# Refining an antibody interface against a HigA antidote protein

The target is a bacterial addiction module antidote protein of the HigA family, the antitoxin partner in a toxin–antitoxin pair.

Target sequence: MIPEFAGTAESVSRDEGLYRPHPGDVFKRRCLSKSRLKQPEIAALMGISPKHLSRFINGHVSVQIELARKLESVTNISAAAWLNYQNAYDLYKTSSSKPAKQLIYG

Starting antibody Fv: VH: QVKLVQSGAEVKKPGASVKVSCKASGYTFTDYFIAWVRQAPGQGLEWIGEIHPANGFTNYAQKFQGRATMTADTSTSTVYMELSSLRSEDTAVYYCARLNLYILALDVWGQGTTVTVSS VL: DIQMTQSPSSLSASVGDRVTITCQASQDINKYLNWYQQKPGKAPKLLIYYANNLLSGVPSRFSGSGSGTDYTFTISSLQPEDIATYYCQQDSELPVTFGGGTKVEIK

The starting antibody covers target helix residues such as D25, R29, R30 and Y85, along with loops around Y19, K34 and N76. Every structure and binding effect here is computed, not measured.

HC and LC mark the antibody's heavy and light chains, each numbered sequentially, and contact partners without a chain label belong to the target. Each candidate is built on the current lead and compared with it, beginning with the starting antibody.

## Candidate 1: HC I103W / LC Y50K

The predicted effect of HC I103W / LC Y50K is negative. In the current lead, HC I103 in CDR-H3 rests against R20 and LC Y50 in CDR-L2 against Y19. The candidate has no reliable pose, so added bulk and a charge replacing an aromatic ring are only possible explanations.

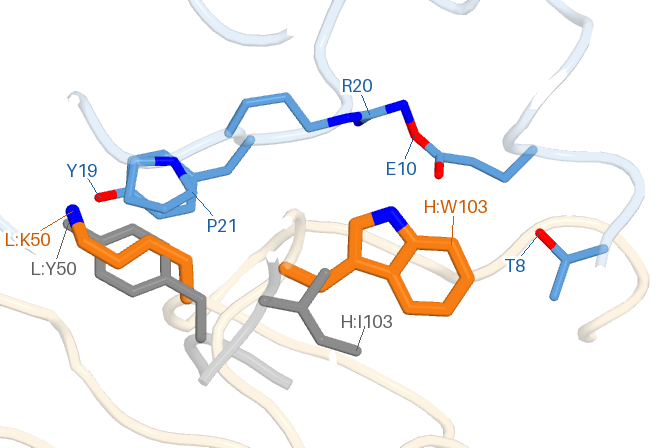
HC I103W / LC Y50K beside target Y19, R20 and P21, with old side chains gray, new ones orange and target residues blue. Here and below, any dashes link polar atoms that lie close in one sampled model; some don't hold up in repeat predictions, and the text doesn't count them.

## Candidate 2: HC H52D / LC Y32I

With HC H52D / LC Y32I, predicted affinity decreases. HC H52 in CDR-H2 lies against I77, a nonpolar partner ill suited to aspartate. LC Y32 in CDR-L1 hydrogen-bonds to Y19 and D25 and packs against Y19 and R29, and isoleucine has no hydroxyl for such bonds. No dependable pose emerges, and either replacement could be responsible.

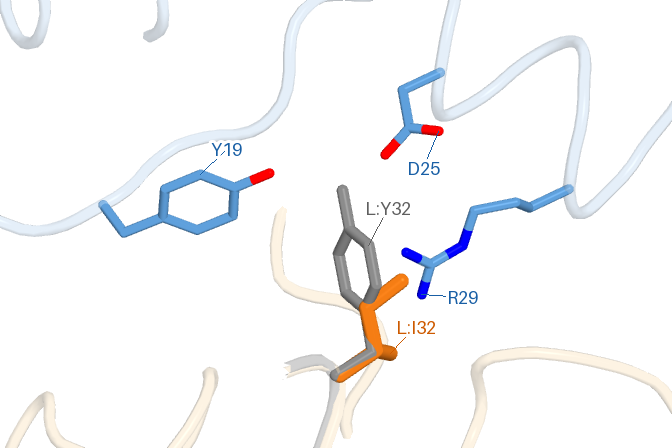
LC Y32I, laid onto the earlier pose, with target Y19, D25 and R29.

## Candidate 3: LC Y50L/D91P

LC Y50L/D91P leaves predicted affinity about level. LC L50 meets P21 where the tyrosine met Y19. In CDR-L3, proline gives up the aspartate's salt bridges to R29 and R30, and its backbone hydrogen-bonds to R30. The antibody shifts, losing heavy-chain packing on V26, R30 and I77 while gaining CDR-L1 contacts with Y19, P21 and D25, which may compensate. The current lead stays.

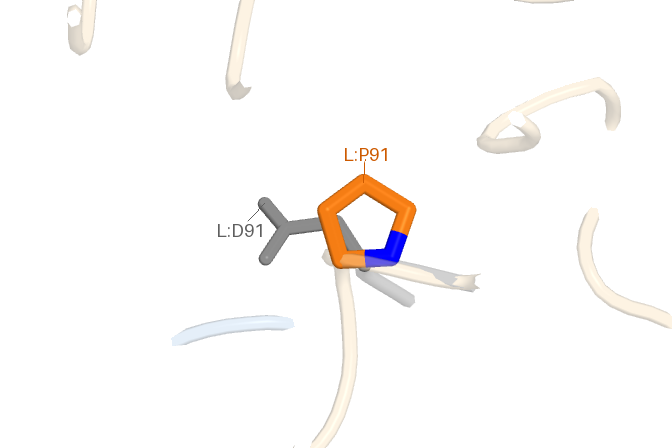
LC D91P, with the old antibody laid onto the new pose and no target residue close enough to draw.

## Candidate 4: HC F57K / LC S92D

HC F57K / LC S92D has a positive predicted effect. In CDR-H2, HC F57 leaned on K34, whereas the lysine hydrogen-bonds to the S33 backbone. LC S92 in CDR-L3 only grazed R29, but the aspartate forms a salt bridge with it and takes over a backbone hydrogen bond from LC D91. Pairing the arginine's charge plausibly helps, though neither replacement is tested alone. Both are carried forward.

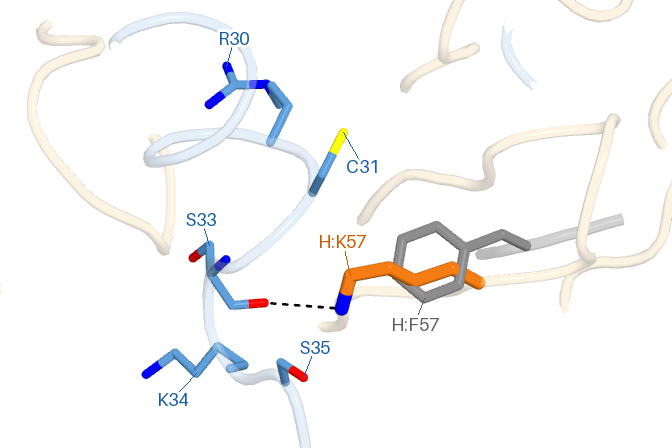
HC F57K with target R30, C31, S33, K34 and S35.

## Candidate 5: HC E50Y / LC Y32M

Predicted affinity decreases sharply for HC E50Y / LC Y32M. Tyrosine cannot reproduce the salt bridge from HC E50 in CDR-H2 to R30, and methionine lacks the ring and hydroxyl of LC Y32. Losing both polar anchors may explain the drop, but there is no trustworthy pose to inspect.

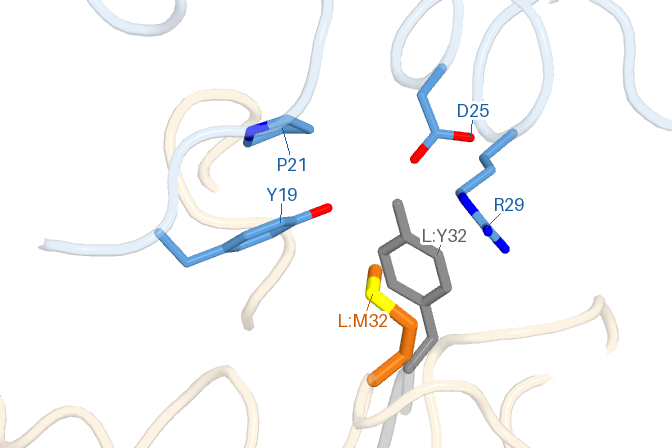
LC Y32M with target Y19, P21, D25 and R29.

## Candidate 6: HC K57L / LC V96L

By the score, HC K57L / LC V96L is roughly tied with the current lead. The leucine at HC 57 loses the bond to S33 and merely brushes R30, as both residues at LC 96 in CDR-L3 do. The pose moves and HC N59 settles against K34. The lysine's bond therefore seems dispensable here, but neither replacement is adopted.

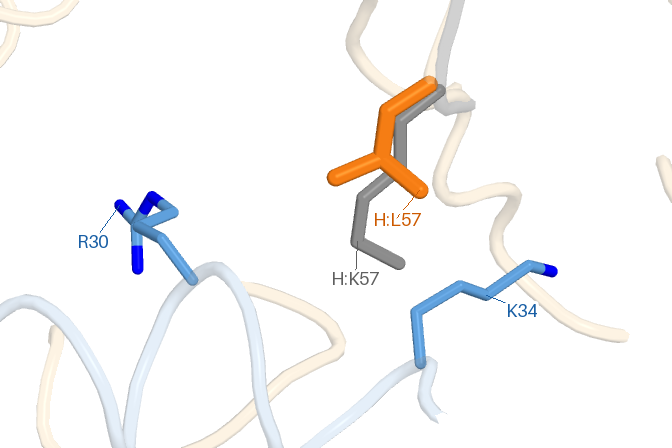
HC K57L near target R30 and K34, with the old antibody laid onto the new pose.

## Candidate 7: LC Y32L/D92N

LC Y32L/D92N is inferior by the score. Leucine preserves packing against Y19 and R29 but drops the hydrogen bonds to Y19 and D25. Neutral LC N92 loses both the salt bridge and the backbone bond to R29, and the pose shifts. Nonpolar contact alone appears insufficient on this polar patch.

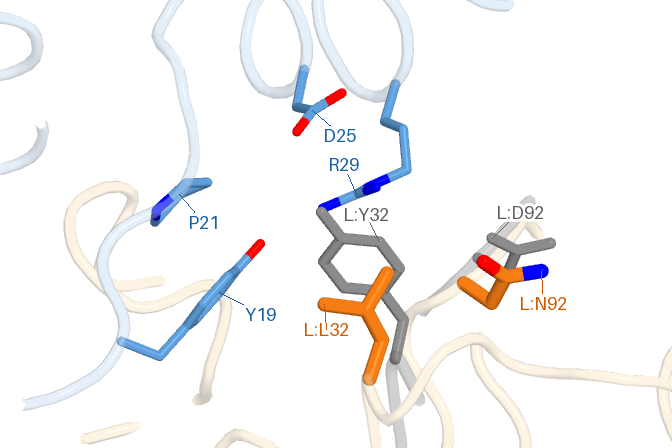
LC Y32L/D92N with target Y19, P21, D25 and R29.

## Candidate 8: HC L101V / LC L94N

For HC L101V / LC L94N, the predicted effect is strongly negative. HC L101 in CDR-H3 nestles among V26, R30 and Y85, and LC L94 in CDR-L3 touches S33. The shorter valine may fail to fill its space, although the uncertain pose and the accompanying asparagine leave this unproven.

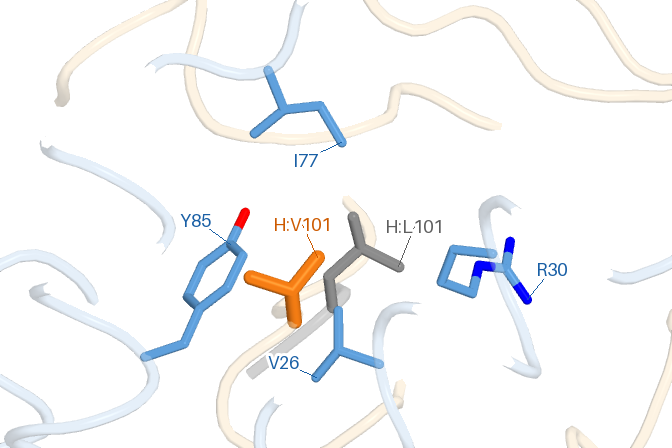
HC L101V with target V26, R30, I77 and Y85.

## Candidate 9: HC I103R / LC Y49W

HC I103R / LC Y49W brings a large decrease in predicted affinity. Arginine puts a positive charge where isoleucine lay against R20. Tryptophan enlarges framework residue LC Y49, which packed against Y19 and hydrogen-bonded to its backbone and to R20. Repulsion and crowding are both plausible, but no credible pose is available to distinguish them.

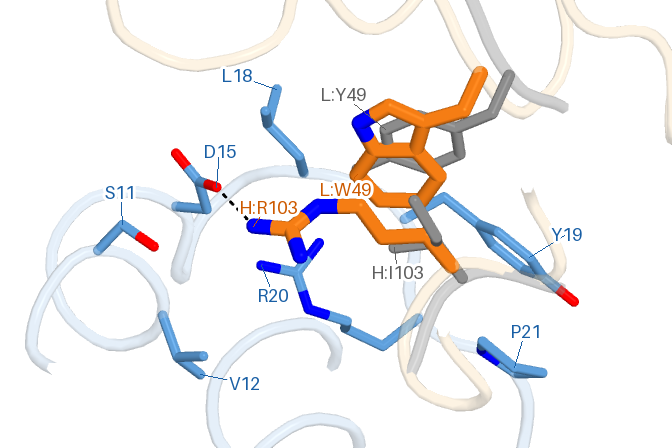
HC I103R / LC Y49W with target residues including L18, Y19, R20 and P21.

## Candidate 10: HC E50W/L101V

The HC E50W/L101V candidate is far inferior by the score, and its pose is unresolved. It removes the glutamate that pairs with R30 and shortens the neighbouring leucine contact. Each position also featured in an earlier steep decline, which suggests both are sensitive without isolating either.

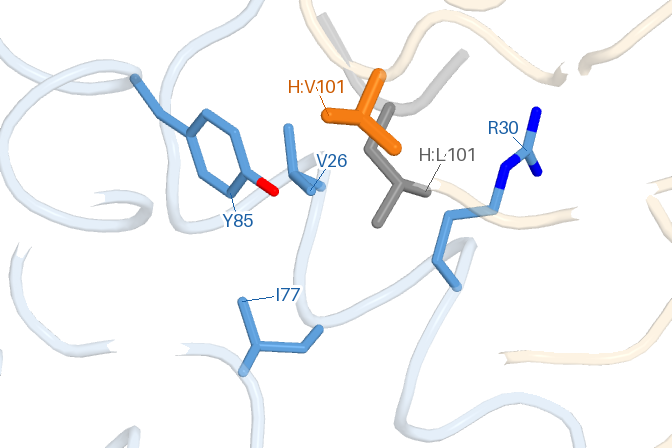
HC L101V among target V26, R30, I77 and Y85.

## Candidate 11: HC A54E / LC Y32E

With HC A54E / LC Y32E, predicted affinity decreases steeply. Small HC A54 in CDR-H2 sits against N76 and bonds to it through its backbone, so glutamate may not fit. At LC 32, an acid replaces a hydrogen-bond donor next to acidic D25. The model cannot place this candidate reliably, so both explanations are tentative.

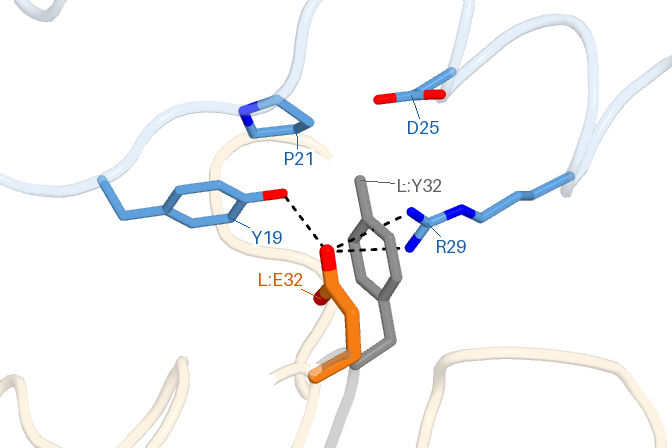
LC Y32E with target Y19, P21, D25 and R29.

## Candidate 12: HC N55S / LC S56H

HC N55S / LC S56H produces a large increase in predicted affinity. In CDR-H2, serine gives up the asparagine's hydrogen bond to the T75 backbone and only skims T75 and N76. At LC 56 in CDR-L2, histidine is as marginal a partner for D15 as serine was. The contacts do not explain the gain. Both replacements join the current lead.

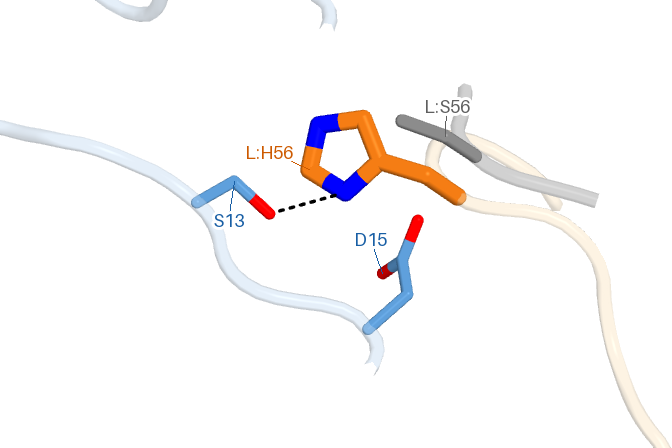
LC S56H near target S13 and D15.

## Candidate 13: HC L101W/I103M

The predicted effect of HC L101W/I103M is negative. Tryptophan extends the leucine's packing on V26 and Y85 to R30, C31, I77 and W82, while methionine largely loses the isoleucine's contact with R20. Broader contact need not mean a better fit: the large ring may be awkward, or the loss at HC 103 may outweigh it.

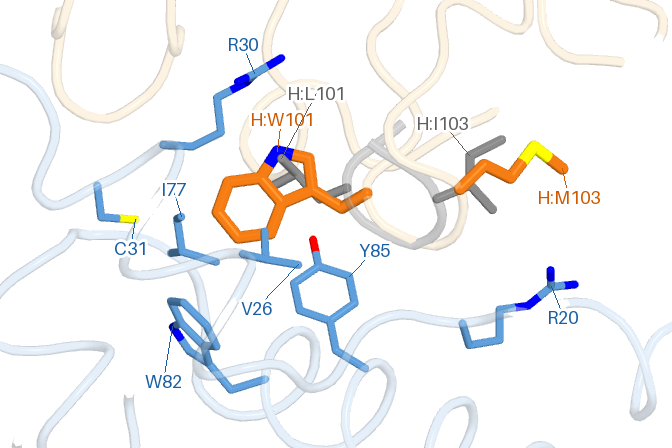
HC L101W/I103M with target R20, V26, R30, C31, I77, W82 and Y85.

## Candidate 14: HC L101W / LC Y32A

Predicted affinity decreases greatly with HC L101W / LC Y32A. Tryptophan reaches V26, I77 and Y85, but alanine loses the tyrosine's hydrogen bonds and nearly all its packing. The antibody shifts, and LC Y49 and LC N53 also lose contacts with Y19. This suggests that LC Y32 helps seat its neighbours.

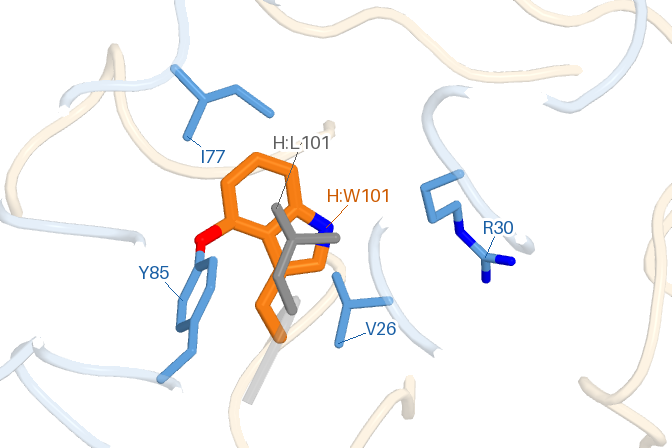
HC L101W with target V26, R30, I77 and Y85.

## Candidate 15: HC L101W / LC D91Q

HC L101W / LC D91Q proves inferior by the score. Tryptophan again spreads across the patch from V26 to Y85, while HC L104 moves its contact from P21 to V26. Glutamine at LC 91 turns the salt bridge with R30 into a hydrogen bond. Either the bulk or the lost charge could be costly.

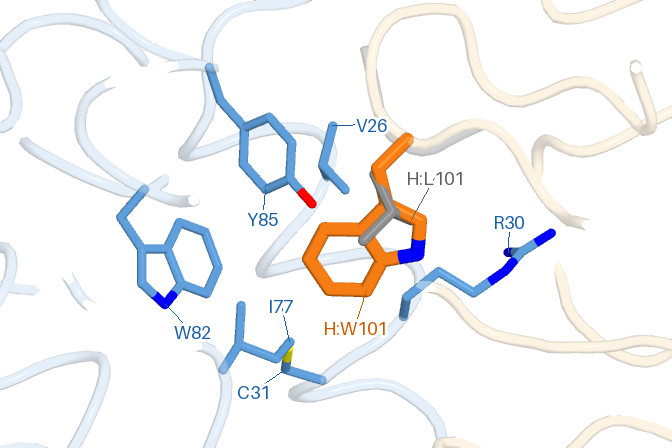
HC L101W with target V26, R30, C31, I77, W82 and Y85.

## Candidate 16: LC Y32L/L94Q

For LC Y32L/L94Q, predicted affinity decreases. Glutamine replaces packing against S33 with a hydrogen bond to it. LC L32 still rests on Y19 and R29 but cannot make the tyrosine's polar contacts, and LC Y49 and LC N53 again lose contacts with Y19. The new bond apparently does not offset these losses.

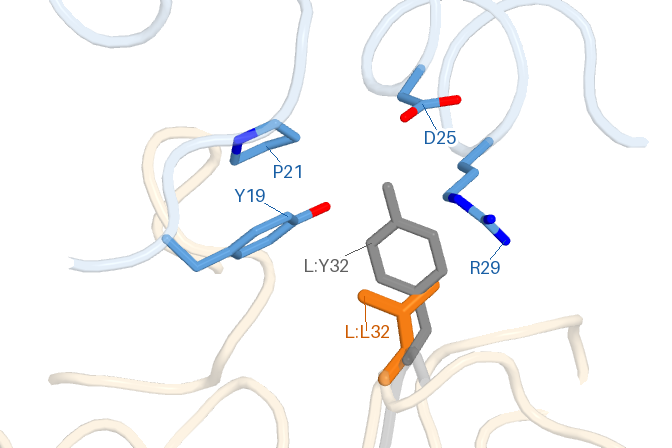
LC Y32L with target Y19, P21, D25 and R29.

## Candidate 17: LC N52S/D91Q

LC N52S/D91Q has an essentially neutral predicted effect. Neither residue at LC 52 in CDR-L2 makes lasting contact with the target, and LC Q91 again hydrogen-bonds to R30. Losing this charge seems tolerable, pointing to tryptophan as the likelier liability in candidate 15. The current lead is retained.

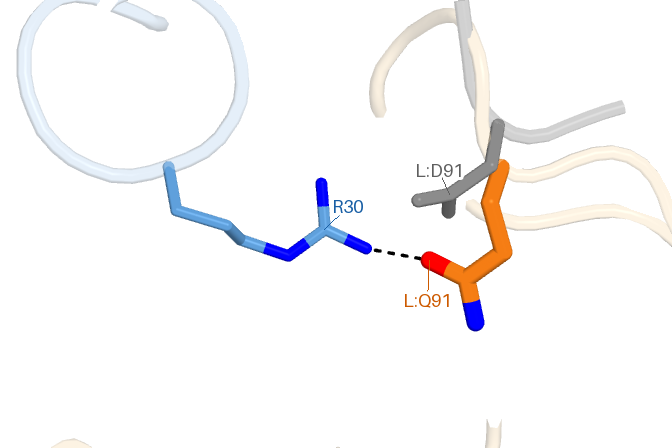
LC D91Q with target R30.

## Candidate 18: HC N59S / LC Y49F

HC N59S / LC Y49F is superior by the score. HC 59 in CDR-H2 stays peripheral, with serine just grazing K34. Phenylalanine sheds the tyrosine's hydrogen bonds to Y19 and R20 but packs against both L18 and Y19. Elsewhere, HC K57 gains a bond to the R30 backbone and LC L94 leaves S33. Better nonpolar packing may contribute, though the credit cannot be divided. Both replacements are kept.

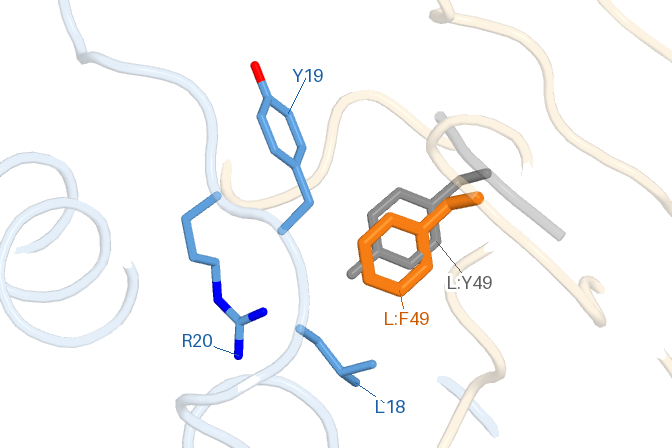
LC Y49F with target L18, Y19 and R20.

## The resulting antibody

The best design carries HC N55S/F57K/N59S and LC Y49F/S56H/S92D. It has a confidently modelled interface, and its predicted affinity is far above that of the starting antibody.

Final sequence: VH: QVKLVQSGAEVKKPGASVKVSCKASGYTFTDYFIAWVRQAPGQGLEWIGEIHPASGKTSYAQKFQGRATMTADTSTSTVYMELSSLRSEDTAVYYCARLNLYILALDVWGQGTTVTVSS VL: DIQMTQSPSSLSASVGDRVTITCQASQDINKYLNWYQQKPGKAPKLLIFYANNLLHGVPSRFSGSGSGTDYTFTISSLQPEDIATYYCQQDDELPVTFGGGTKVEIK

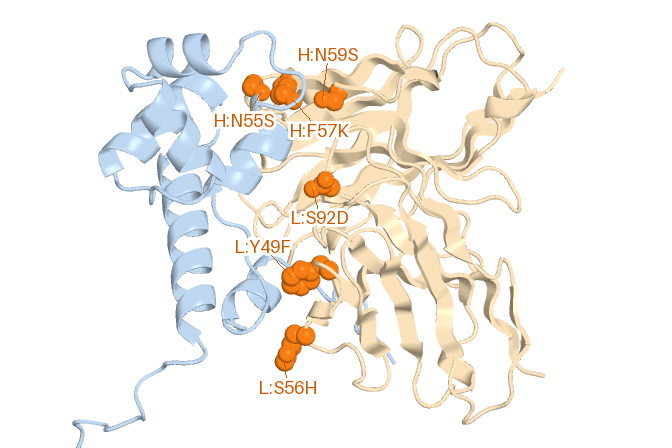
The final complex, with the target pale blue, the antibody pale orange and side chains that differ from the start as orange spheres.

## What this target wants

Because replacements come in pairs, these preferences are inferences. The predictions favor acids facing the target's helical arginines: HC E50 for R30 and LC D92 for R29. LC 91 is more permissive and can do without its charge. They also favor tyrosine at LC 32, whose ring packs against Y19 and R29 while its hydroxyl serves Y19 and D25. Every candidate that replaces it fares worse.

In CDR-H3, the predictions favor medium-sized aliphatic side chains, with leucine at HC 101 against V26 and Y85 and isoleucine at HC 103 against R20. HC Y102 packs against N84, Y85 and A88, but is never varied. Phenylalanine at LC 49 suits L18 and Y19. At the rim, the favored combination includes serines at HC 55 and HC 59, lysine at HC 57 and histidine at LC 56, with their individual contributions unknown.

The predictions argue against aromatics at HC 50, shrinking or enlarging HC 101, and bulky or positive side chains at HC 103. They also caution against judging a replacement by its added contacts alone.